Biochemist: The target is a C_GCAxxG_C_C family protein from Gammaproteobacteria, with this sequence: MSNSQRSDDELSSADTEPQLAVQRFCNGCNCAQAVITSFADRYGVDTELAMRISSGLGGGVGRMGDICGTLSGAALVLGLQMGPKTSDDVSAKEATYNATRLLQERFMARHGSNRCKELLQKDLSIPAEYQEAKSLGLFKTQCPDYVETVVTLLNRILEESEHTE

The starting design is a 64-residue minibinder: QKAAVLRQRADRWLERELAYDPENKPEVVRRLLRQVRRYQEVGPDEITDEIVAYYREKVRELLF

Co-folded model of the target and the binder:
């Protein structure tokens, strides 16, 4: 049996290609935008809307070096999949929180932190450190790895969510 | 200096990759080769060429 048959089966799944999200990041999206726009069509969310609502999450939330934008973008995707549609849907709220926590725990197990400044060892809120990160090429060599990890983890968590319903 | 910083980061990155899933060497190799490509796309210079050579040597060590 040829590998092309298994590739066709994988392409027919709901899995999002991590390298597509990496391409979006490398072509100008911030980390959060790269993640949410790679999943937006699945949930009927317009690309322009996805770009705008996620825009402030880059650079660890407004370039403060806090939560990695890939994780912020992933939280939005989990909300689209399983989030409550009303404020009194506690079950959906808790499921979304649990999935978001699981995503972050797995990411931290792989990369050692969930905060931009800790991942890059540069505090982007300090202009000199931001310029050092840019000069060292960290955004183009390190952040794609985080995008790739998050999309991979997201696909797994979303798949598990479908099987438990 | 820039070269020393990048080499130290490369060592730390590789250490995490091997520790995360030590039995899945083919996946580690694939990720290493993607990292090589990323450094090549940042733009060739003496420092990035050095890091690319370093990663390629680590791929060789994993395969042989």
């Amino acid at each position: 049996m040829s590998n092309s048959q298994r590739s066709d089966d994988e392409l027919s799944s709901a899995d999002t290609e991590p390298q597509l999200a990496v391409q979006r990041f490398c072509n100008g999206c911030n980390c959060a935008q790269a993640v949410i726009t790679s999943f937006a069509d699945r949930y009927g969310v317009d690309t322009e809307l996805a770009m705008r609502i996620s825009s402030g999450l880059g650079g660890g939330v407004g370039r403060m070096g806090d939560i990695c934008g890939t994780l912020s973008g992933a939280a939005l995707v989990l909300g689209l999949q399983m989030g409550p549609k009303t404020s009194d849907d506690v079950s959906a709220k808790e499921a979304t929180y649990n999935a978001t926590r699981l995503l972050q725990e797995r990411f931290m197990a792989r990369h050692g932190s969930n905060r931009c400044k800790e991942l890059l060892q540069k505090d982007l809120s300090i202009p000199a450190e931001y310029q050092e990160a840019k000069s060292l090429g960290l955004f183009k060599t390190q952040c794609p790895d985080y995008v790739e990890t998050v999309v991979t983890l997201l696909n797994r968590i979303l798949e598990e969510s479908e099987h438990t319903e | 200096q820039k070269a020393a910083v990048l080499r130290q980061r490369a060592d730390r990155w590789l250490e995490r990759e091997l520790a995360y899933d030590p039995e899945n060497k083919p996946e580690v190799v694939r990720r290493l080769l993607r990292q090589v490509r990323r450094y090549q796309e940042v733009g060739p210079d003496e420092i990035t060429d050095e890091i690319v050579a370093y990663y390629r040597e680590k791929v060789r060590e994993l395969l042989f």

What site does it cover?

Structural biologist: A mostly helical surface, where the target presents hydrophobic Leu136 and Leu138, acidic Asp145 and Glu148, and basic Arg110 to the binder's first two helices. Every structure and binding effect here is computed by a prediction model, not measured.

Biochemist: In binder helix 2, Arg38 lies against the target's Thr141 and Pro144 and forms salt bridges with its Asp145 and Glu148. What happens to binding with Arg38→Phe?

Structural biologist: It likely drops sharply, and the mutant cannot be placed reliably. A neutral ring presumably cannot replace the charge pairing with those acids.

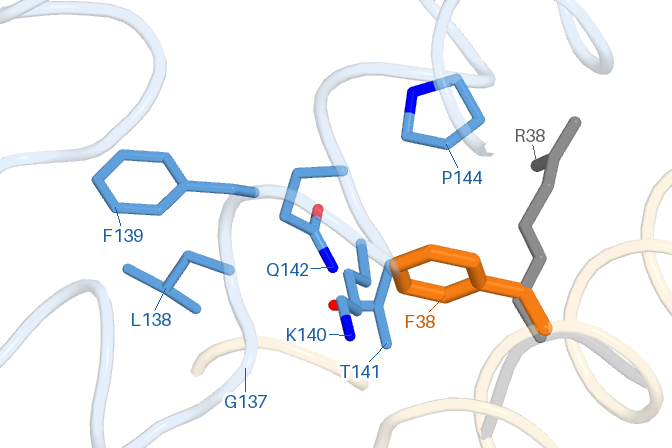
Arg38→Phe overlaid on the parent's pose, with the old side chain gray, the new one orange, and target residues, including Thr141 and Pro144, blue. Each close-up shows one of several predicted models, with close polar atoms joined by dashes; some don't hold up in repeat predictions, and the text doesn't count them.

Biochemist: Binder Tyr20, in helix 1, rests on the target's Ala109 and Arg110. Should I prioritize Tyr20→Arg?

Structural biologist: No, predicted binding falls steeply, with no dependable binding mode. The mutation probably trades useful aromatic packing for repulsion from target Arg110.

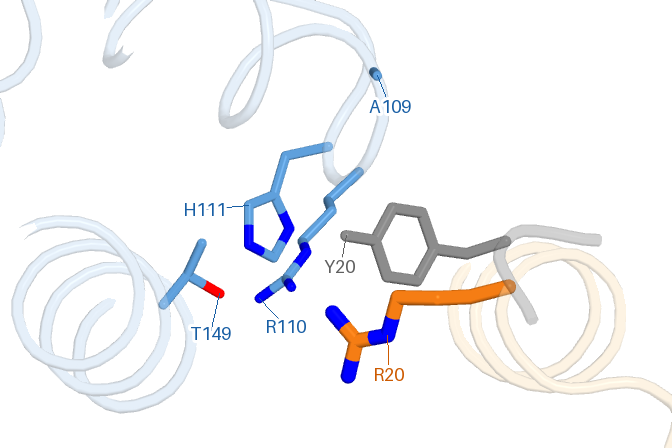
Tyr20→Arg with target Ala109, Arg110 and His111.

Biochemist: Binder Arg31, in helix 2, leans on target Arg110 despite their like charges. Is Arg31→Met better, worse or the same as the parent?

Structural biologist: Worse, by prediction. Methionine only grazes target Arg110, so lost packing may outweigh any relief from repulsion.

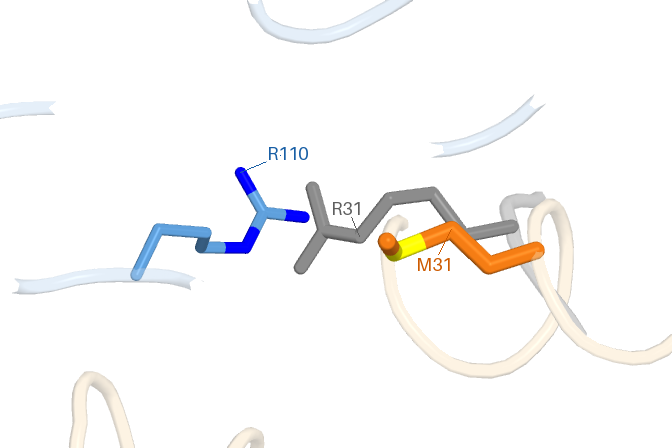
Arg31→Met with target Arg110.

Biochemist: Binder Glu17, in helix 1, forms a salt bridge with target Arg110 but sits near acidic target Asp145. Tell me if Glu17→Met compromises binding.

Structural biologist: Yes, severely in the prediction, which settles on no convincing complex. This position seems to need a polar partner for target Arg110.

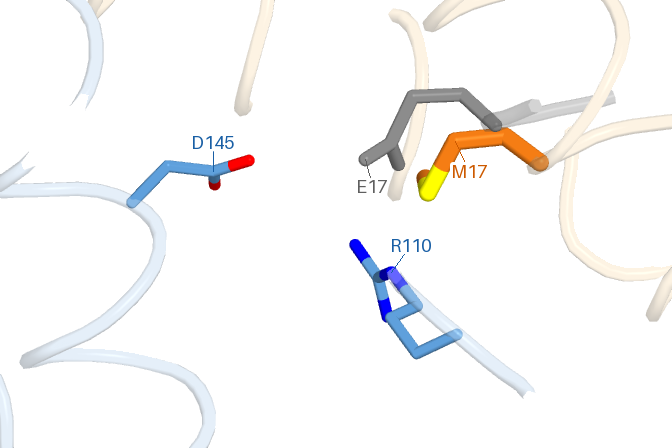
Glu17→Met overlaid on the parent's pose, with target Arg110 and Asp145.

Biochemist: Binder Leu6, in helix 1, contacts target Leu136. Is Leu6→Phe tolerated without loss of affinity?

Structural biologist: No, predicted affinity declines. The ring may be too bulky, though the binder's placement is too uncertain to tell.

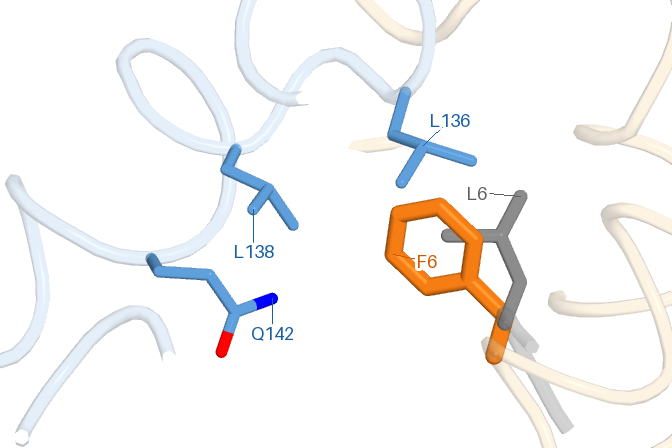
Leu6→Phe with target Leu136, Leu138 and Gln142.

Biochemist: Binder Glu17 pairs with target Arg110, while Asp21, in a binder loop, has no consistent contact. Is Glu17→Gln/Asp21→Gln an improvement?

Structural biologist: Yes, a predicted improvement, and it becomes the parent. Binder Gln17 hydrogen-bonds to target Arg110, and binder Gln21 brushes target Asp8. New salt bridges join binder Glu27 to target Arg110 and binder Arg30 to target Asp9. Shedding negative charge near target Asp145 may help, but neither mutation can be credited alone.

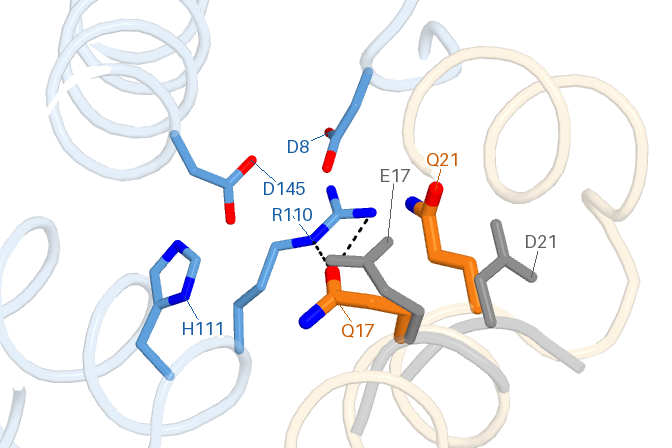
Glu17→Gln/Asp21→Gln with target Asp8, Arg110 and Asp145.

Biochemist: In binder helix 1, Lys2 touches target Leu136, and Arg16 lies along the target's Arg110, His111 and Gly112. What happens to binding with Lys2→Arg/Arg16→Pro?

Structural biologist: It likely plunges, and no trustworthy arrangement emerges. Proline disrupts helices, making it the natural suspect, although the mutations are not separated.

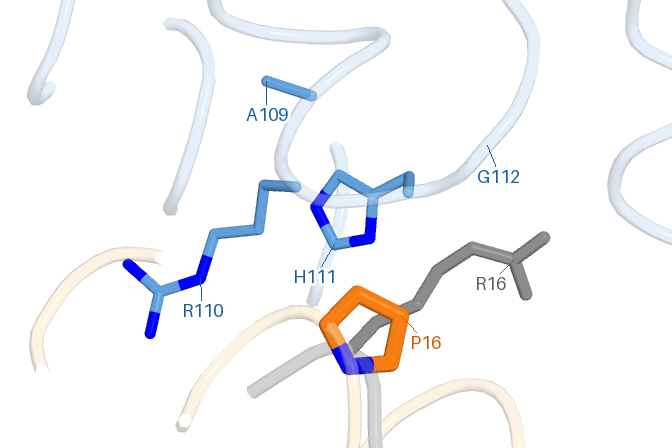
Arg16→Pro overlaid on the parent's pose, with target Arg110, His111 and Gly112.

Biochemist: Binder Gln17 hydrogen-bonds to target Arg110, and binder Gln35, in helix 2, to the backbone of target Thr141. Should I prioritize Gln17→Glu/Gln35→Asn?

Structural biologist: No, expected binding is far weaker. Binder Glu17 regains its salt bridge with target Arg110 while binder Glu27 loses its own. Binder Asn35 only skims the target's Thr141 and Asp145, perhaps being too short for the backbone bond. Either mutation could contribute.

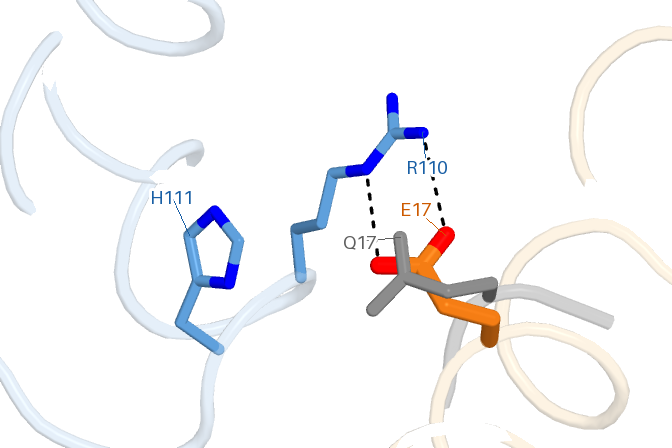
Gln17→Glu with target Arg110 and His111.

Biochemist: Binder Trp13, in helix 1, presses against target Asp145 and hydrogen-bonds to it. Is Trp13→Phe better, worse or the same?

Structural biologist: Much worse, as modelled. Phenylalanine hardly reaches that aspartate, and the binder shifts. The indole NH, which phenylalanine lacks, probably helps anchor the helix.

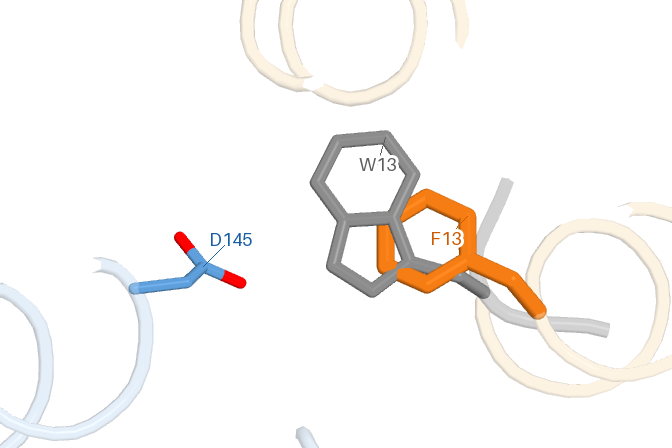
Trp13→Phe with target Asp145.

Biochemist: In this parent, binder Arg31 still touches target Arg110, but also forms a salt bridge with target Asp145 and a hydrogen bond with target Thr149. Tell me if Arg31→Met compromises binding here.

Structural biologist: Yes, the predicted loss is large. Methionine lies against target Arg110 but makes neither polar interaction, and binder Arg30 loses its bridge to target Asp9. Arginine does more in this parent, which may explain the greater cost.

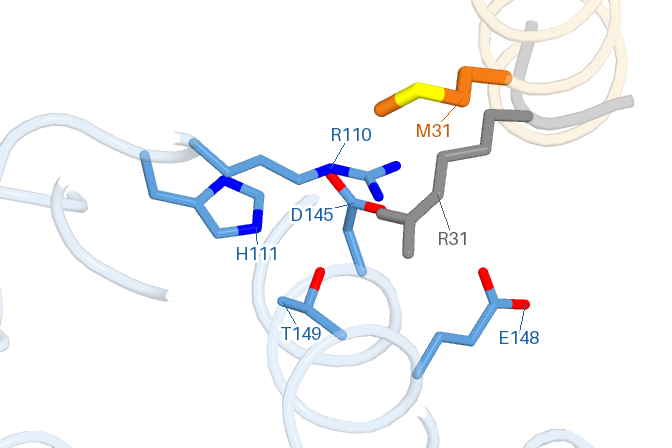
Arg31→Met with target Arg110, Asp145 and Thr149.

Biochemist: Gln21, in the binder loop, only brushes target Asp8. Is Gln21→Glu tolerated without loss of affinity?

Structural biologist: Yes, predicted affinity even improves, so this mutant is the new parent. Glutamate forms a salt bridge with target Arg110, plausibly combining the charge glutamine lacks with more reach than the original aspartate.

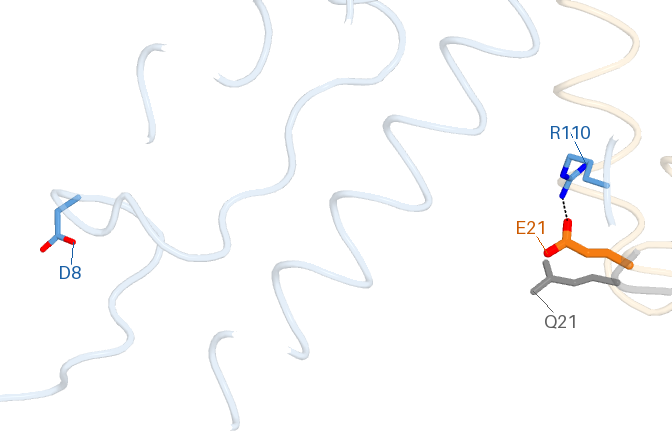
Gln21→Glu with target Asp8 and Arg110.

Biochemist: Binder Val5, in helix 1, has no persistent contact in this parent. Is Val5→Phe an improvement?

Structural biologist: Yes, modelled binding improves, and the mutation is carried forward. The ring nestles among the target's Gln121, Lys122, Leu136 and Leu138, apparently filling space that valine cannot. Binder Arg9 also leaves target Leu138 to lie against target Leu120 and hydrogen-bond to the target's Gln121 and Leu119 backbone.

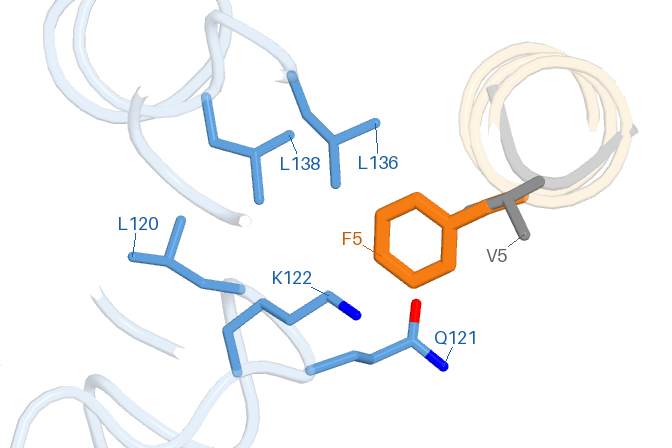
Val5→Phe with target Gln121, Lys122, Leu136 and Leu138.

Biochemist: Binder Lys2 touches target Leu136, and binder Gln35 bonds to the target's Thr141 backbone. What happens to binding with Lys2→Leu/Gln35→Lys?

Structural biologist: It likely falls a long way. Leucine keeps the contact with target Leu136, but binder Lys35 bonds to target Gln142 instead, and binder Arg38 loses its bridge to target Asp145. That suggests position 35 is responsible, without isolating it.

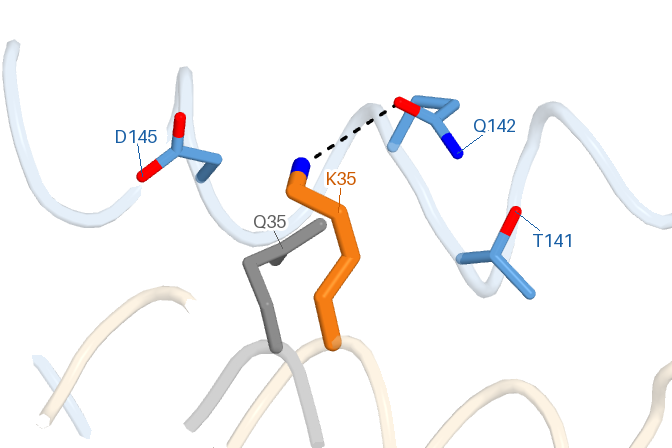
Gln35→Lys with target Thr141, Gln142 and Asp145.

Biochemist: Binder Gln17 both rests on target Arg110 and hydrogen-bonds to it. Should I prioritize Gln17→Ile?

Structural biologist: No, computed binding is far poorer, and the binder finds no reliable position. Like methionine, isoleucine offers that arginine no side-chain oxygen, which may explain both results.

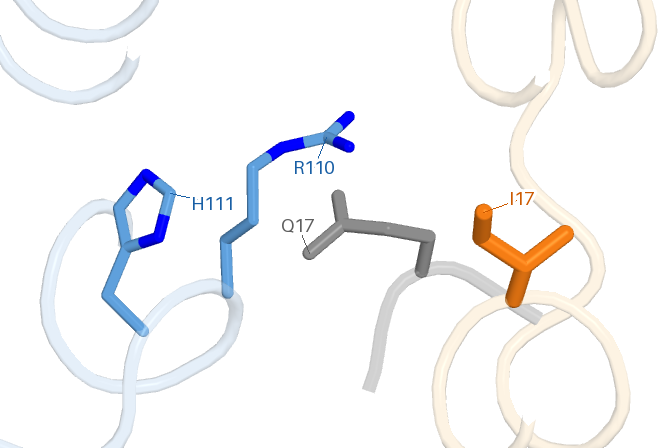
Gln17→Ile overlaid on the parent's pose, with target Arg110 and His111.

Biochemist: Binder Phe5 sits among the target's Gln121, Lys122, Leu136 and Leu138. Is Phe5→Tyr better, worse or the same?

Structural biologist: Worse, in the prediction. Tyrosine hydrogen-bonds to the target's Leu120 backbone but keeps only Leu136 of those packing partners. Accommodating the hydroxyl may pull the ring from its seat.

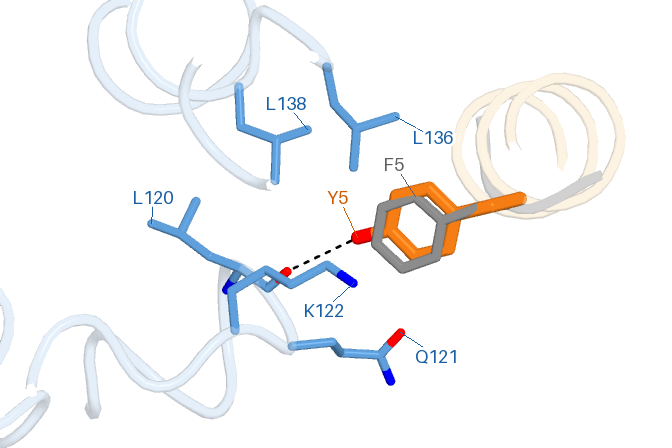
Phe5→Tyr with target Leu120, Leu136 and Leu138.

Biochemist: At that same patch, tell me if Phe5→Gln compromises binding.

Structural biologist: Yes, binding is expected to weaken. Glutamine makes only glancing contact with the target's Lys122 and Leu136, and binder Arg9 loses its hold on target Leu119 through Gln121. A flexible polar chain probably fills this space poorly.

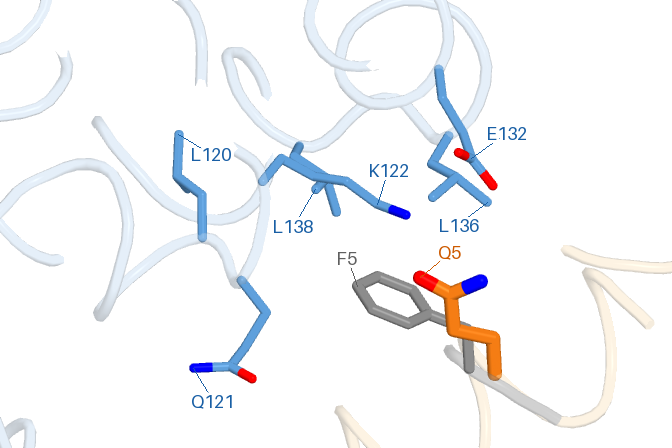
Phe5→Gln with target Lys122, Leu136 and Leu138.

Biochemist: Binder Trp13 bonds to target Asp145. Binder Arg34, in helix 2, contacts the target's Gln19 and Glu148, forming a salt bridge with the latter. Is Trp13→Asn/Arg34→His tolerated?

Structural biologist: No, predicted affinity drops greatly. Binder Asn13 scarcely meets target Gln142, and binder His34 has only a hydrogen bond to target Glu148. Both mutations plausibly loosen the grip on the acidic patch.

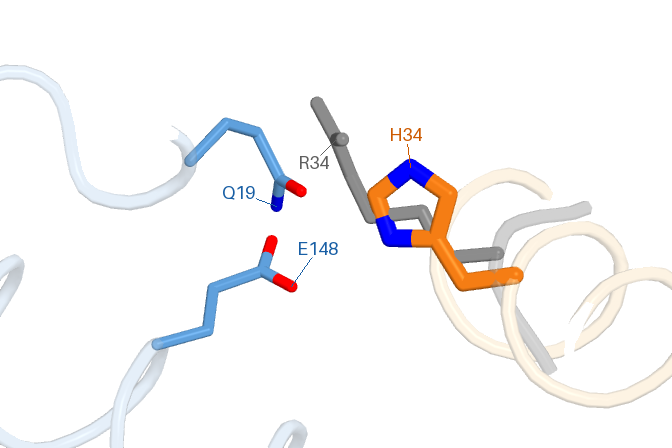
Arg34→His with target Gln19 and Glu148.

Biochemist: Binder Phe5 covers the patch around target Leu136, and binder Arg30, in helix 2, pairs with target Asp9. Is Phe5→Met/Arg30→Tyr an improvement?

Structural biologist: No, it is a large predicted step backward. Methionine retains only target Leu136, tyrosine gives up the salt bridge and just grazes target Glu148, and binder Arg9 loses its hydrogen bonds. Reduced packing and lost charge pairing may both matter.

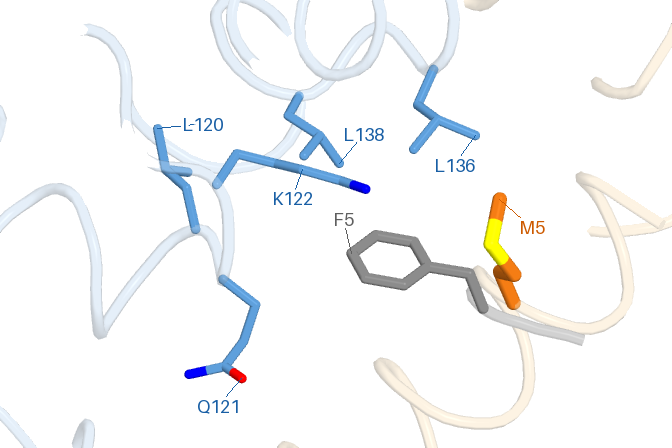
Phe5→Met with target Gln121, Lys122, Leu136 and Leu138.

Biochemist: Which design is best overall?

Structural biologist: The one carrying Val5→Phe/Glu17→Gln/Asp21→Glu. It is predicted to bind far better than the start, with a confidently modelled interface. Its sequence is: QKAAFLRQRADRWLERQLAYEPENKPEVVRRLLRQVRRYQEVGPDEITDEIVAYYREKVRELLF

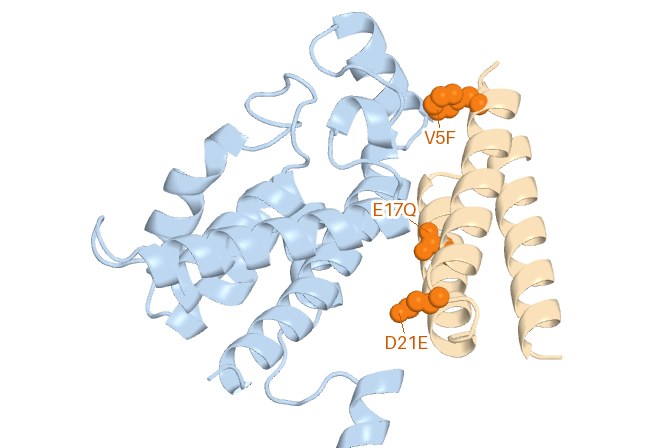
The whole final complex, with the target pale blue, the binder pale orange, and side chains that differ from the start as orange spheres.

Biochemist: So what does this target want from a binder?

Structural biologist: On binder helix 1, the predictions favor Phe5 and Leu6 against the target's leucine patch, with binder Arg9 hydrogen-bonding alongside and binder Trp13 donating a hydrogen bond to target Asp145. Around target Arg110, they favor polar Gln17 and aromatic Tyr20 on the binder. Binder Glu21 is favored too, although its salt bridge does not persist in the final model.

On binder helix 2, they favor arginines at 30, 31, 34 and 38 facing the target's Asp9, Asp145 and Glu148, and glutamine at 35 reaching the target's Thr141 backbone.

They argue against replacing those arginines with neutral residues, putting hydrophobic side chains at binder position 17 or polar ones at 5, or adding bulk at 6 or positive charge at 20. Proline within helix 1 is probably best avoided as well.